# Side-chain replacements in a minibinder for a Legionella protein

The target was the abasic site processing protein from Legionella.

Target sequence: MCGRFSVDTDIEKLKQQFEVTTVEPLPQSRNVAPTEAALCLIPTEEGLKAVQMRWGIVPWYAKSKKSMLLINARAEQAAEKPAFKQAIKYRRCLLIMNGFFEWQHHPKDNKTVKQPYYIHQKDNALLAVAAIWERFEPEPDLIIPSCCLLTTSPNELVSQLHDRMPWFLNETQQAKWLSPAPFSTEEVSNLLHQPQSVELVCHPVTPKMNSALYKGDDCIEVLPTDASMTE

Starting minibinder sequence: MTFEEFKNSDLMEKLGELNERALKMLDKEVFLEFVYGYMQAYKKDNPDATDDELVADTKKLLREGMGLDDDIMSEDVYIN

The two are predicted to dock like this:
């Protein structure tokens, strides 16, 4: 499950890689957690717009203002799920990240600190994730744009850490995902069956980032001392 | 099925460890209302769904959609 990622970029890099035309203030965090601001690209009449969205959508059927948030949707099923099908159909976007974090699956010893790994493109290019969004209106005149990323089966690298990964889109897939035409299960399936091509690398990072509150600059740095080295 | 009937059913118990994990992190009534709303919406779209199918689908939503398969998630981050 993707529950943490890094976004740290500027307008020049965004325009270079994605041809954005409008940019709102950019979120910057090397440890983005649920409820925090994500960088999203949405299509507009003026072109591609970079905006902040709260990571986590409130489903339409939630009755409480205090509600649980949905941060991921499985691409294989999302178009048929009550929580996601309308956003898949009409409110698709891209979630932009520099990289994401995953943890090694559980040692049997509960006292062992879980080792996080930072996963990113080999050339340090930004990653574009298929995502959906909702307008959350807890009160009249208060709109909180909110997003949820889509996941797929992992590639060989990520599978060593987790059984899901973000659904990264190449340039052609981004154009289709952002098209104004409504999507149903068939459209999602057609994109999902296309070859995926990302060149990912990973390295261990400080377990301090396991806390969502830790926002230190070292969240994405290669761990100075390899914690797996035992004497 | 009404919300009161849902609360007295065994559907929440069938969620197993996910129910227990969620209740450590979340207000009980908020969590119950969320699960009930999802199950009602799912059943409306899938009227022939069995209780086992309903529970299985709800487990997938809780694990991946809400991140309950990852005990690294901060309780403060997730609850409201």
């Amino acid at each position: 499950m993707c529950g943490r990622f890094s976004v740290d970029t500027d307008i020049e890099k965004l325009k270079q890689q994605f041809e954005v035309t409008t940019v709102e203030p950019l979120p910057q965090s090397r440890n983005v957690a649920p409820t925090e601001a994500a960088l999203c690209l949405i299509p507009t009449e003026e072109g591609l717009k970079a905006v902040q969205m709260r990571w986590g959508i409130v489903p339409w059927y939630a009755k409480s203002k205090k509600s649980m948030l949905l941060i991921n949707a499985r691409a294989e099923q999302a178009a048929e799920k009550p929580a996601f099908k309308q956003a898949i159909k009409y409110r698709r976007c891209l979630l932009i990240m520099n990289g994401f974090f995953e943890w090694q699956h559980h040692p049997k010893d509960n006292k062992t600190v879980k080792q996080p790994y930072y996963i990113h493109q080999k050339d340090n290019a930004l990653l574009a994730v298929a995502a959906i969004w909702e307008r959350f209106e807890p009160e009249p005149d208060l709109i909180i744009p909110s997003c949820c990323l889509l996941t797929t089966s992992p590639n060989e690298l990520v599978s060593q850490l987790h059984d899901r990964m973000p659904w990264f889109l190449n340039e052609t897939q981004q154009a289709k995902w952002l098209s104004p035409a409504p999507f149903s299960t068939e459209e999602v399936s057609n994109l999902l069956h296309q070859p995926q091509s990302v060149e990912l690398v990973c390295h261990p990072v400080t377990p301090k980032m396991n806390s969502a509150l830790y926002k230190g600059d070292d969240c994405i740095e290669v761990l100075p001392t390899d914690a797996s080295m035992t004497e | 099925m009404t919300f009161e009937e849902f609360k007295n059913s065994d559907l929440m118990e069938k969620l197993g460890e996910l129910n227990e994990r969620a209740l450590k992190m979340l207000d009980k009534e908020v969590f119950l209302e969320f699960v009930y709303g999802y199950m009602q919406a799912y059943k409306k779209d899938n009227p022939d769904a069995t209780d086992d199918e309903l529970v299985a689908d709800t487990k997938k939503l809780l694990r991946e959609g809400m991140g309950l398969d990852d005990d690294i998630m901060s309780e403060d981050v997730y609850i409201n």

All the structures and binding outcomes described here were computed, and none was measured in an experiment.

## Helix 5 and the C-terminal loop

The first candidate, p.Glu64Ile, was predicted to weaken binding. In the starting design, Glu64 on binder helix 5 formed salt bridges with target Arg74 and Arg164 and hydrogen bonds with Thr151 and Asn72. Isoleucine has no charge to offer the arginines, a likely cost, although this variant could not be placed reliably on the target. The starting design remained the template, the best design so far and the basis for the next candidate.

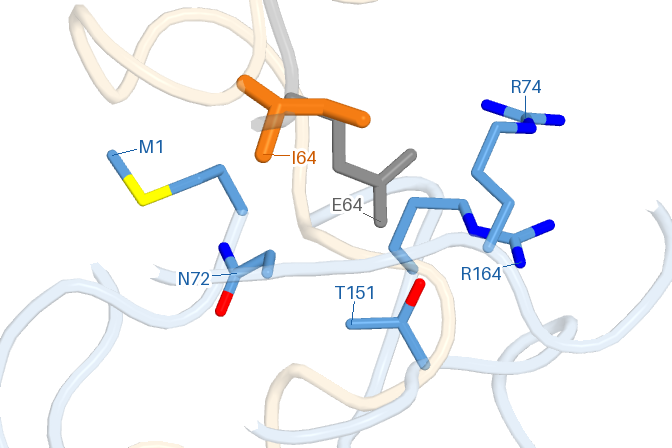
Binder p.Glu64Ile laid onto the template's pose, with the old side chain in gray, the new in orange, and target residues including Arg74, Thr151 and Arg164 in blue. These views use one predicted model apiece and draw its polar contacts as dashes; the text counts only contacts that most of the models share.

The pair p.Ile72Ser/p.Ile79Leu was predicted to strengthen binding greatly and became the template. In the binder's C-terminal loop, Ile72 had rested against target Trp103, Lys114 and Asn210. Serine kept Trp103, reached Gly3 and made a backbone hydrogen bond to target Arg4, which also bonded to binder Ser74. Binder Leu79 only grazed target Leu213, where isoleucine had lacked a steady partner. A small polar residue at 72 may have let the loop settle closer, but neither replacement was tested alone.

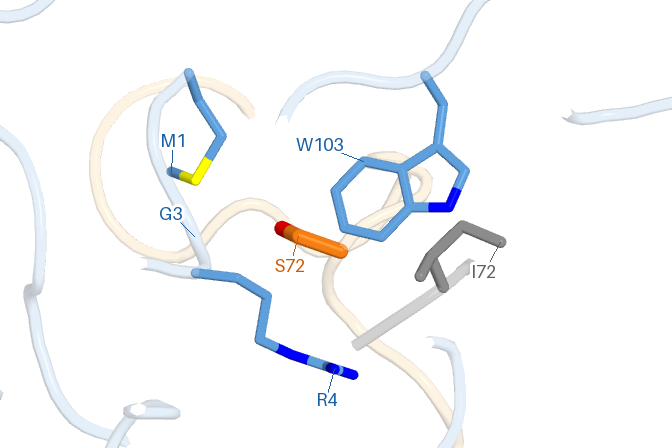
Binder p.Ile72Ser beside target Gly3, Arg4 and Trp103.

With p.Asp71Ala, predicted binding stayed about the same, and the template was kept. Asp71, in the same binder loop, had made a salt bridge with target Lys114 and a hydrogen bond to His105 while touching Trp103. Alanine retained only the tryptophan contact. Those polar interactions apparently added little, perhaps because water competes well for such groups.

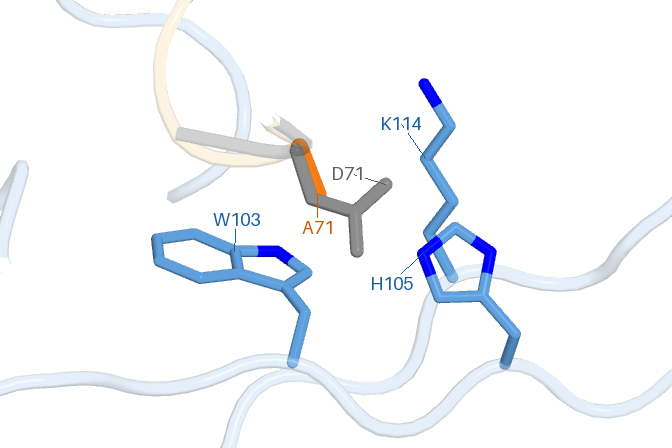
Binder p.Asp71Ala with target Trp103, His105 and Lys114.

The modelled interface deteriorated with p.Val77Ala, which was set aside. Both valine and alanine at this binder loop position touched target Pro34, but alanine offers less nonpolar surface to a proline ring, which may account for the loss. Binder Asp71 also let go of target Trp103 and Lys114, though its salt bridge had already seemed dispensable.

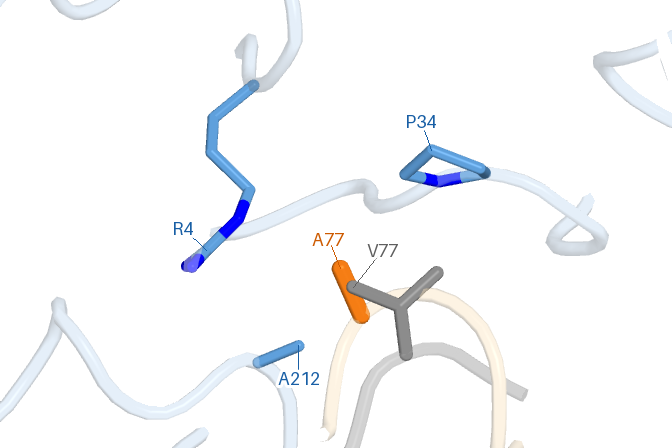
Binder p.Val77Ala near target Arg4, Pro34 and Ala212.

## The two helices and the adjoining loop

The p.Phe34Leu candidate was expected to be a much weaker binder and was dropped. Phe34 on binder helix 4 had nestled against target Pro59 and Leu70. Leucine is also hydrophobic, but it is smaller and lacks a flat ring, so it probably could not cover this patch as well. No dependable bound arrangement emerged to show its own contacts.

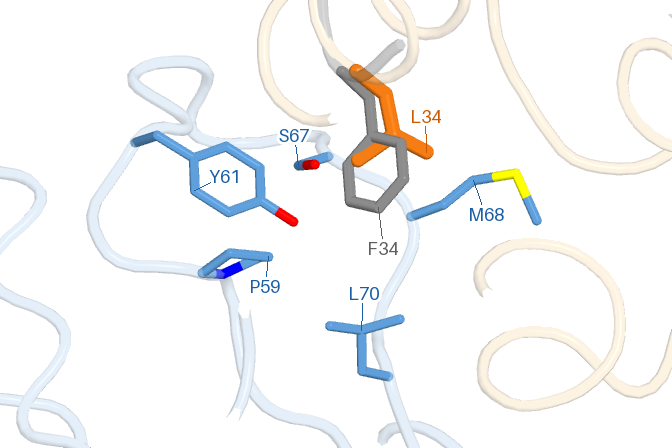
Binder p.Phe34Leu laid onto the template's pose, near target Pro59, Met68 and Leu70.

With p.Glu33Leu/p.Asp70Pro, the modelled interface deteriorated sharply, so the template stood. Glu33 on binder helix 4 had only brushed target Ser64, while Asp70 in the binder loop lay against target Met1. The variant's position on the target was uncertain. Proline might have distorted the loop, or leucine might have suited a polar edge poorly, and the two effects could not be separated.

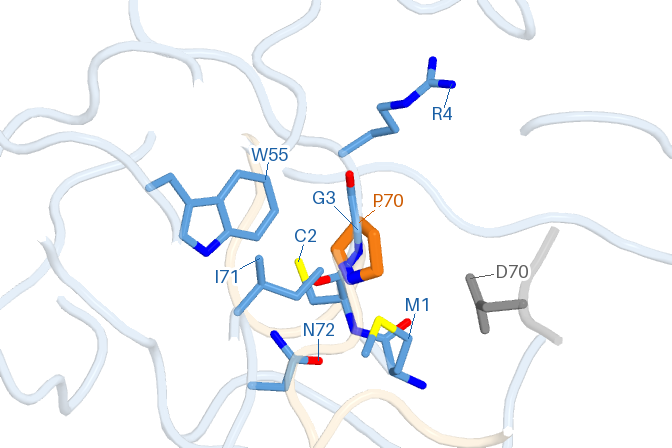
Binder p.Asp70Pro laid onto the template's pose, near target Met1, Cys2, Gly3 and Arg4.

The charge reversal p.Lys60Glu was predicted to strengthen binding. Lys60 on binder helix 5 had no lasting contact with the target, whereas glutamate formed salt bridges with target Arg74 and Lys81. A positive side chain beside a positive patch had given way to a complementary one, the likely source of the gain. This candidate became the template.

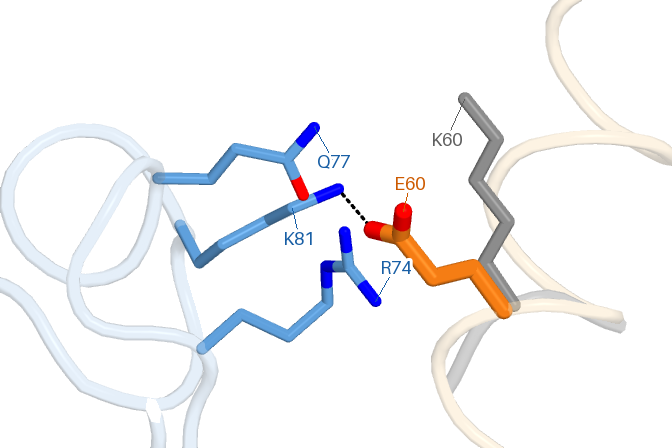
Binder p.Lys60Glu with target Arg74, Gln77 and Lys81.

The modelled interface improved with p.Gly37Asp, which was carried forward. Gly37 on binder helix 4 had scarcely reached target Tyr61. Aspartate leaned on that ring and hydrogen-bonded to the backbone of target Lys63. Nearby, binder Tyr38 traded target Tyr61 for Ala83, and binder Tyr42 met target Pro82. The added contact may have helped, as may removing a flexible glycine from a helix.

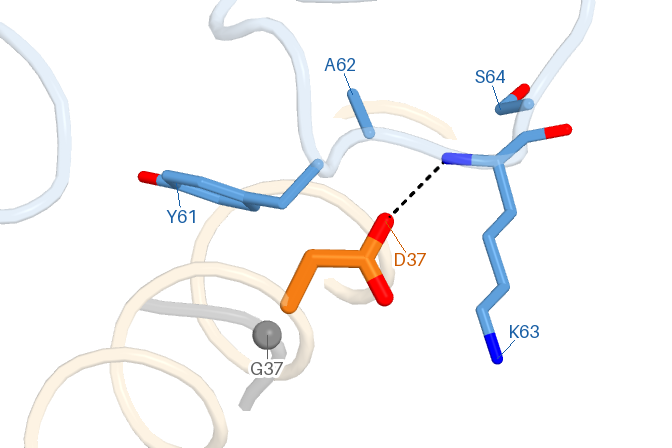
Binder p.Gly37Asp beside target Tyr61, Ala62, Lys63 and Ser64.

The combination p.Asp37Pro/p.Asp76Arg was expected to be a weaker binder and was not retained. Proline still touched target Tyr61 but lost the bond to Lys63. In the binder loop, Asp76 had hydrogen-bonded to target Ser211 and the Ala212 backbone, while arginine instead paired with target Glu36. The binder also shifted on the target. Either a proline straining helix 4 or the redirected loop could have been responsible.

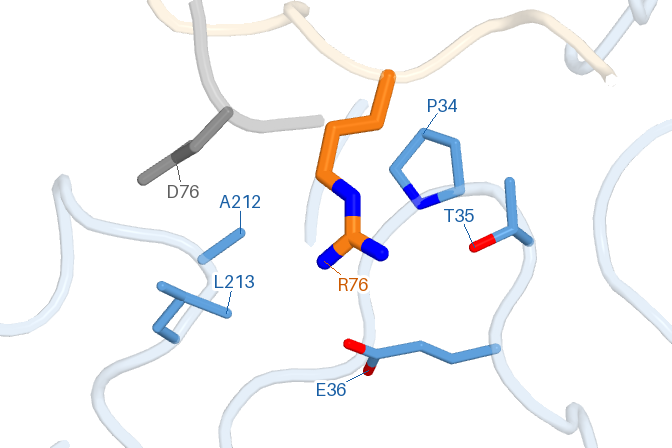
Binder p.Asp76Arg with target Glu36, Ala212 and Leu213.

Predicted binding was essentially unchanged by p.Leu61Ile, and the template kept its leucine. On binder helix 5, Leu61 had touched target Leu70 and Phe84, while isoleucine reached only Phe84. A similarly sized hydrophobic side chain against that aromatic ring seemed to be enough.

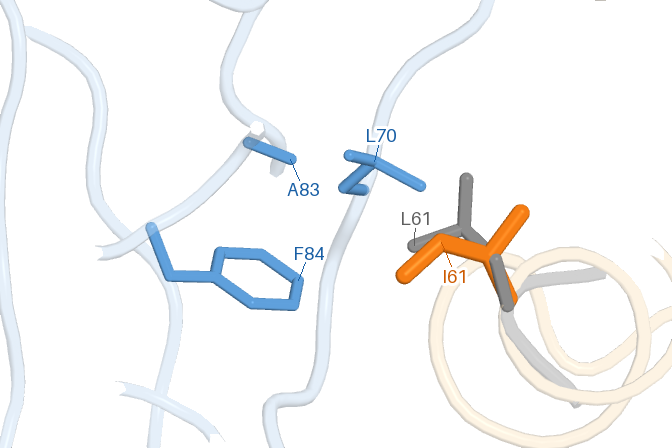
Binder p.Leu61Ile near target Leu70, Ala83 and Phe84.

The p.Asp37Ser candidate was expected to bind about as well as the template, which stayed in place. Serine preserved the contact with target Tyr61 without bonding to the Lys63 backbone. This suggested that the earlier gain at binder position 37 owed more to having a side chain against the tyrosine than to aspartate's charge or hydrogen bond.

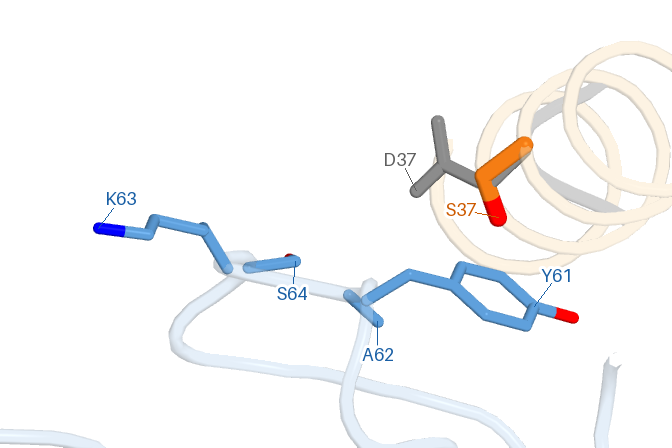
Binder p.Asp37Ser beside target Tyr61 and Lys63.

## From target Met68 across to Leu213

The replacement p.Leu26Val was predicted to strengthen binding and entered the template. In the binder loop before helix 4, both side chains touched target Met68, and the differences lay elsewhere. Binder Glu64 gained contacts with target Met1, Asn72 and Ala73, while binder Asp37, Leu61 and Gly65 lost their links to target Lys63, Leu70 and Asn72, respectively. The shorter side chain may have let the binder sit differently, but the contacts gave no clear explanation.

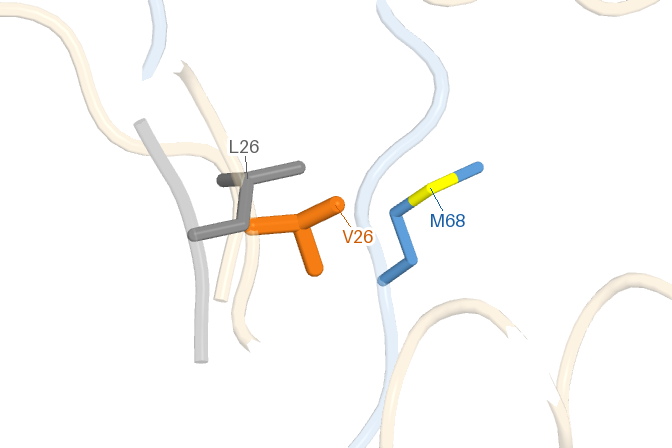
Binder p.Leu26Val next to target Met68.

With p.Asp76Asn, the design was expected to be a weaker binder, so aspartate stayed. In this template, binder Asp76 lay against target Leu213. Asparagine left that residue and only skimmed target Pro34, and binder Glu60 lost a hydrogen bond to target Gln77, although some contacts returned elsewhere. Because aspartate and asparagine are almost the same size, charge or hydrogen-bonding pattern probably helped position the loop.

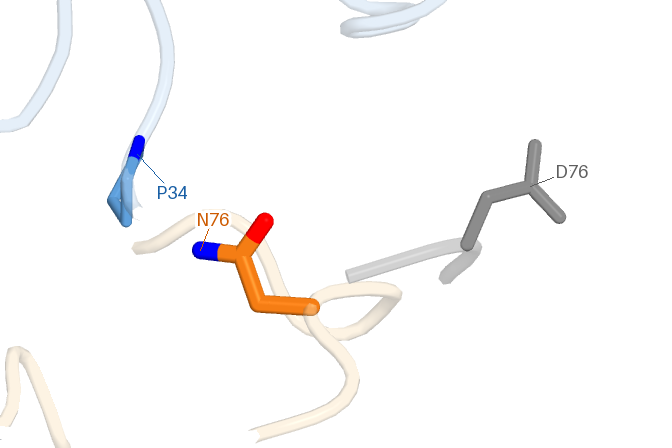
Binder p.Asp76Asn near target Pro34.

The modelled interface held steady with p.Ala41Glu, which was not adopted. Alanine and glutamate at this position on binder helix 4 both touched target Tyr61 and Pro82. There appeared to be room for a longer side chain, but its charge found no partner.

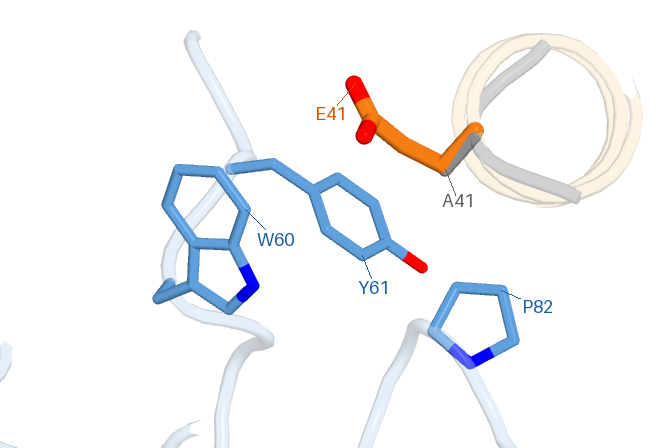
Binder p.Ala41Glu with target Trp60, Tyr61 and Pro82.

The replacement p.Ser74Asp was predicted to weaken binding and was left out. Ser74 in the binder loop had made only glancing contact with target Arg4 and Asn210 through Ala212. Aspartate settled against Ala212 and hydrogen-bonded to its backbone, but neighbouring binder Met73 lost target Pro34 and Ile71. The new bond may have come at the expense of more useful nonpolar packing.

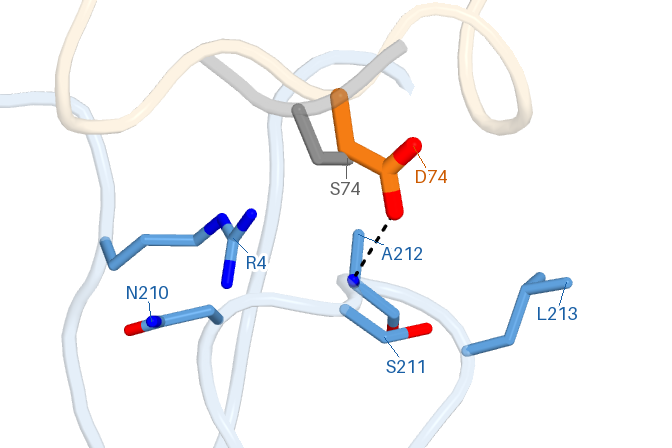
Binder p.Ser74Asp among target Arg4, Asn210, Ser211 and Ala212.

## Around the target's N-terminus

For p.Glu64Ile/p.Asp70Gly, the modelled interface deteriorated, and the template was unchanged. Isoleucine still touched target Asn72, Ala73 and Arg74 but lacked glutamate's salt bridge to Arg74 and hydrogen bond to Thr151. Glycine removed a negative charge close to target Glu102, yet gave up the Met1 contact and hardly reached His162. The result agreed with that of p.Glu64Ile alone, while glycine's own effect remained unknown.

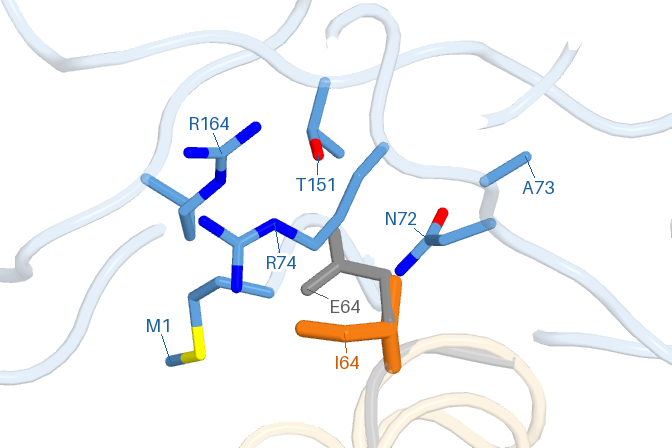
Binder p.Glu64Ile with target Asn72, Ala73, Arg74 and Thr151.

The replacement p.Ser72Asn made little difference to predicted binding, so serine was retained. Asparagine in the binder loop touched target Trp103 and Lys114, giving up Gly3 and the backbone hydrogen bond to Arg4. Binder Met73 picked up the Gly3 contact, possibly in compensation. Neither serine itself nor that hydrogen bond seemed essential.

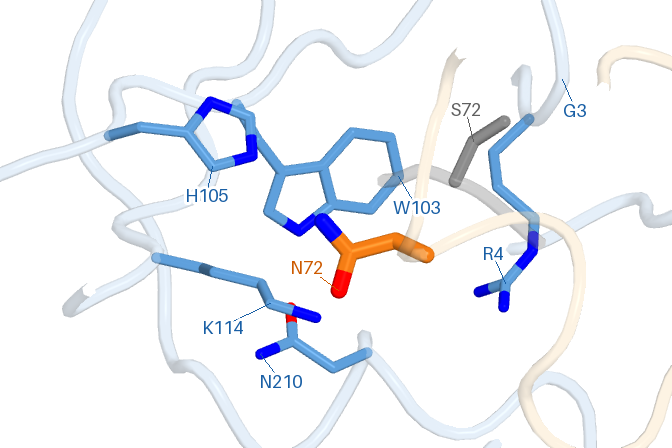
Binder p.Ser72Asn near target Gly3, Arg4, Trp103 and Lys114.

## The loop before helix 4

The p.Asp27Gly candidate was expected to be a weaker binder and was not carried forward. Neither residue at this binder position touched the target consistently, so direct contacts did not explain the result. Among several changes elsewhere, binder Val30 lost target Met68, and binder Glu64 lost target Met1 and Asn72. Glycine may have loosened a loop that helped position the helix.

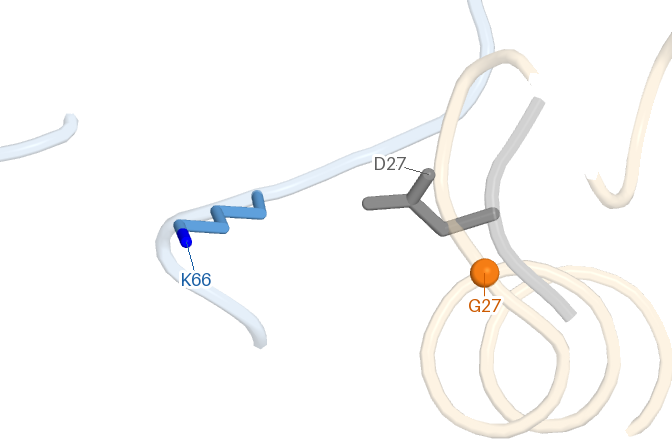
Binder p.Asp27Gly with target Lys66.

## The whole interface

The best design overall carried p.Leu26Val/p.Gly37Asp/p.Lys60Glu/p.Ile72Ser/p.Ile79Leu. It was expected to be a much stronger binder than the starting design, and its interface was modelled with confidence.

Final sequence: MTFEEFKNSDLMEKLGELNERALKMVDKEVFLEFVYDYMQAYKKDNPDATDDELVADTKELLREGMGLDDDSMSEDVYLN

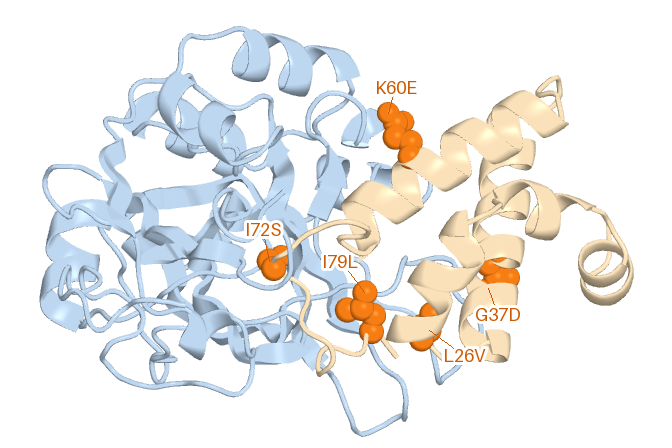
The final complex, with the target in pale blue, the binder in pale orange and the side chains that differ from the start as orange spheres.

The predictions favored acidic side chains facing the target's basic patch: binder Glu60 against target Arg74 and Lys81, and binder Glu64 against target Arg74 and Thr151. Binder Asp45 and Asp57 extended this pattern to target Lys85 and Lys81, though neither was varied. On the nonpolar surface formed by target Pro59, Met68 and Leu70, the predictions preferred aromatic Phe34 and compact Val26 to leucine at either binder position. At binder position 37, aspartate or serine served against target Tyr61.

In the binder's C-terminal loop, they favored a small polar residue at 72 beside target Trp103 together with Leu79, whose backbone paired with target Leu69 in the final design. They also favored keeping binder Ser74, Asp76 and Val77, the last against target Pro34. Binder positions 41, 61 and 71 tolerated the replacements tried.

The changes to avoid, according to the predictions, were shrinking binder Phe34 or Val77, removing the charge at 64 or 76, adding an aspartate at 74 and putting glycine at 27. Prolines at 37 and 70 also called for caution, although each was tried only alongside another replacement.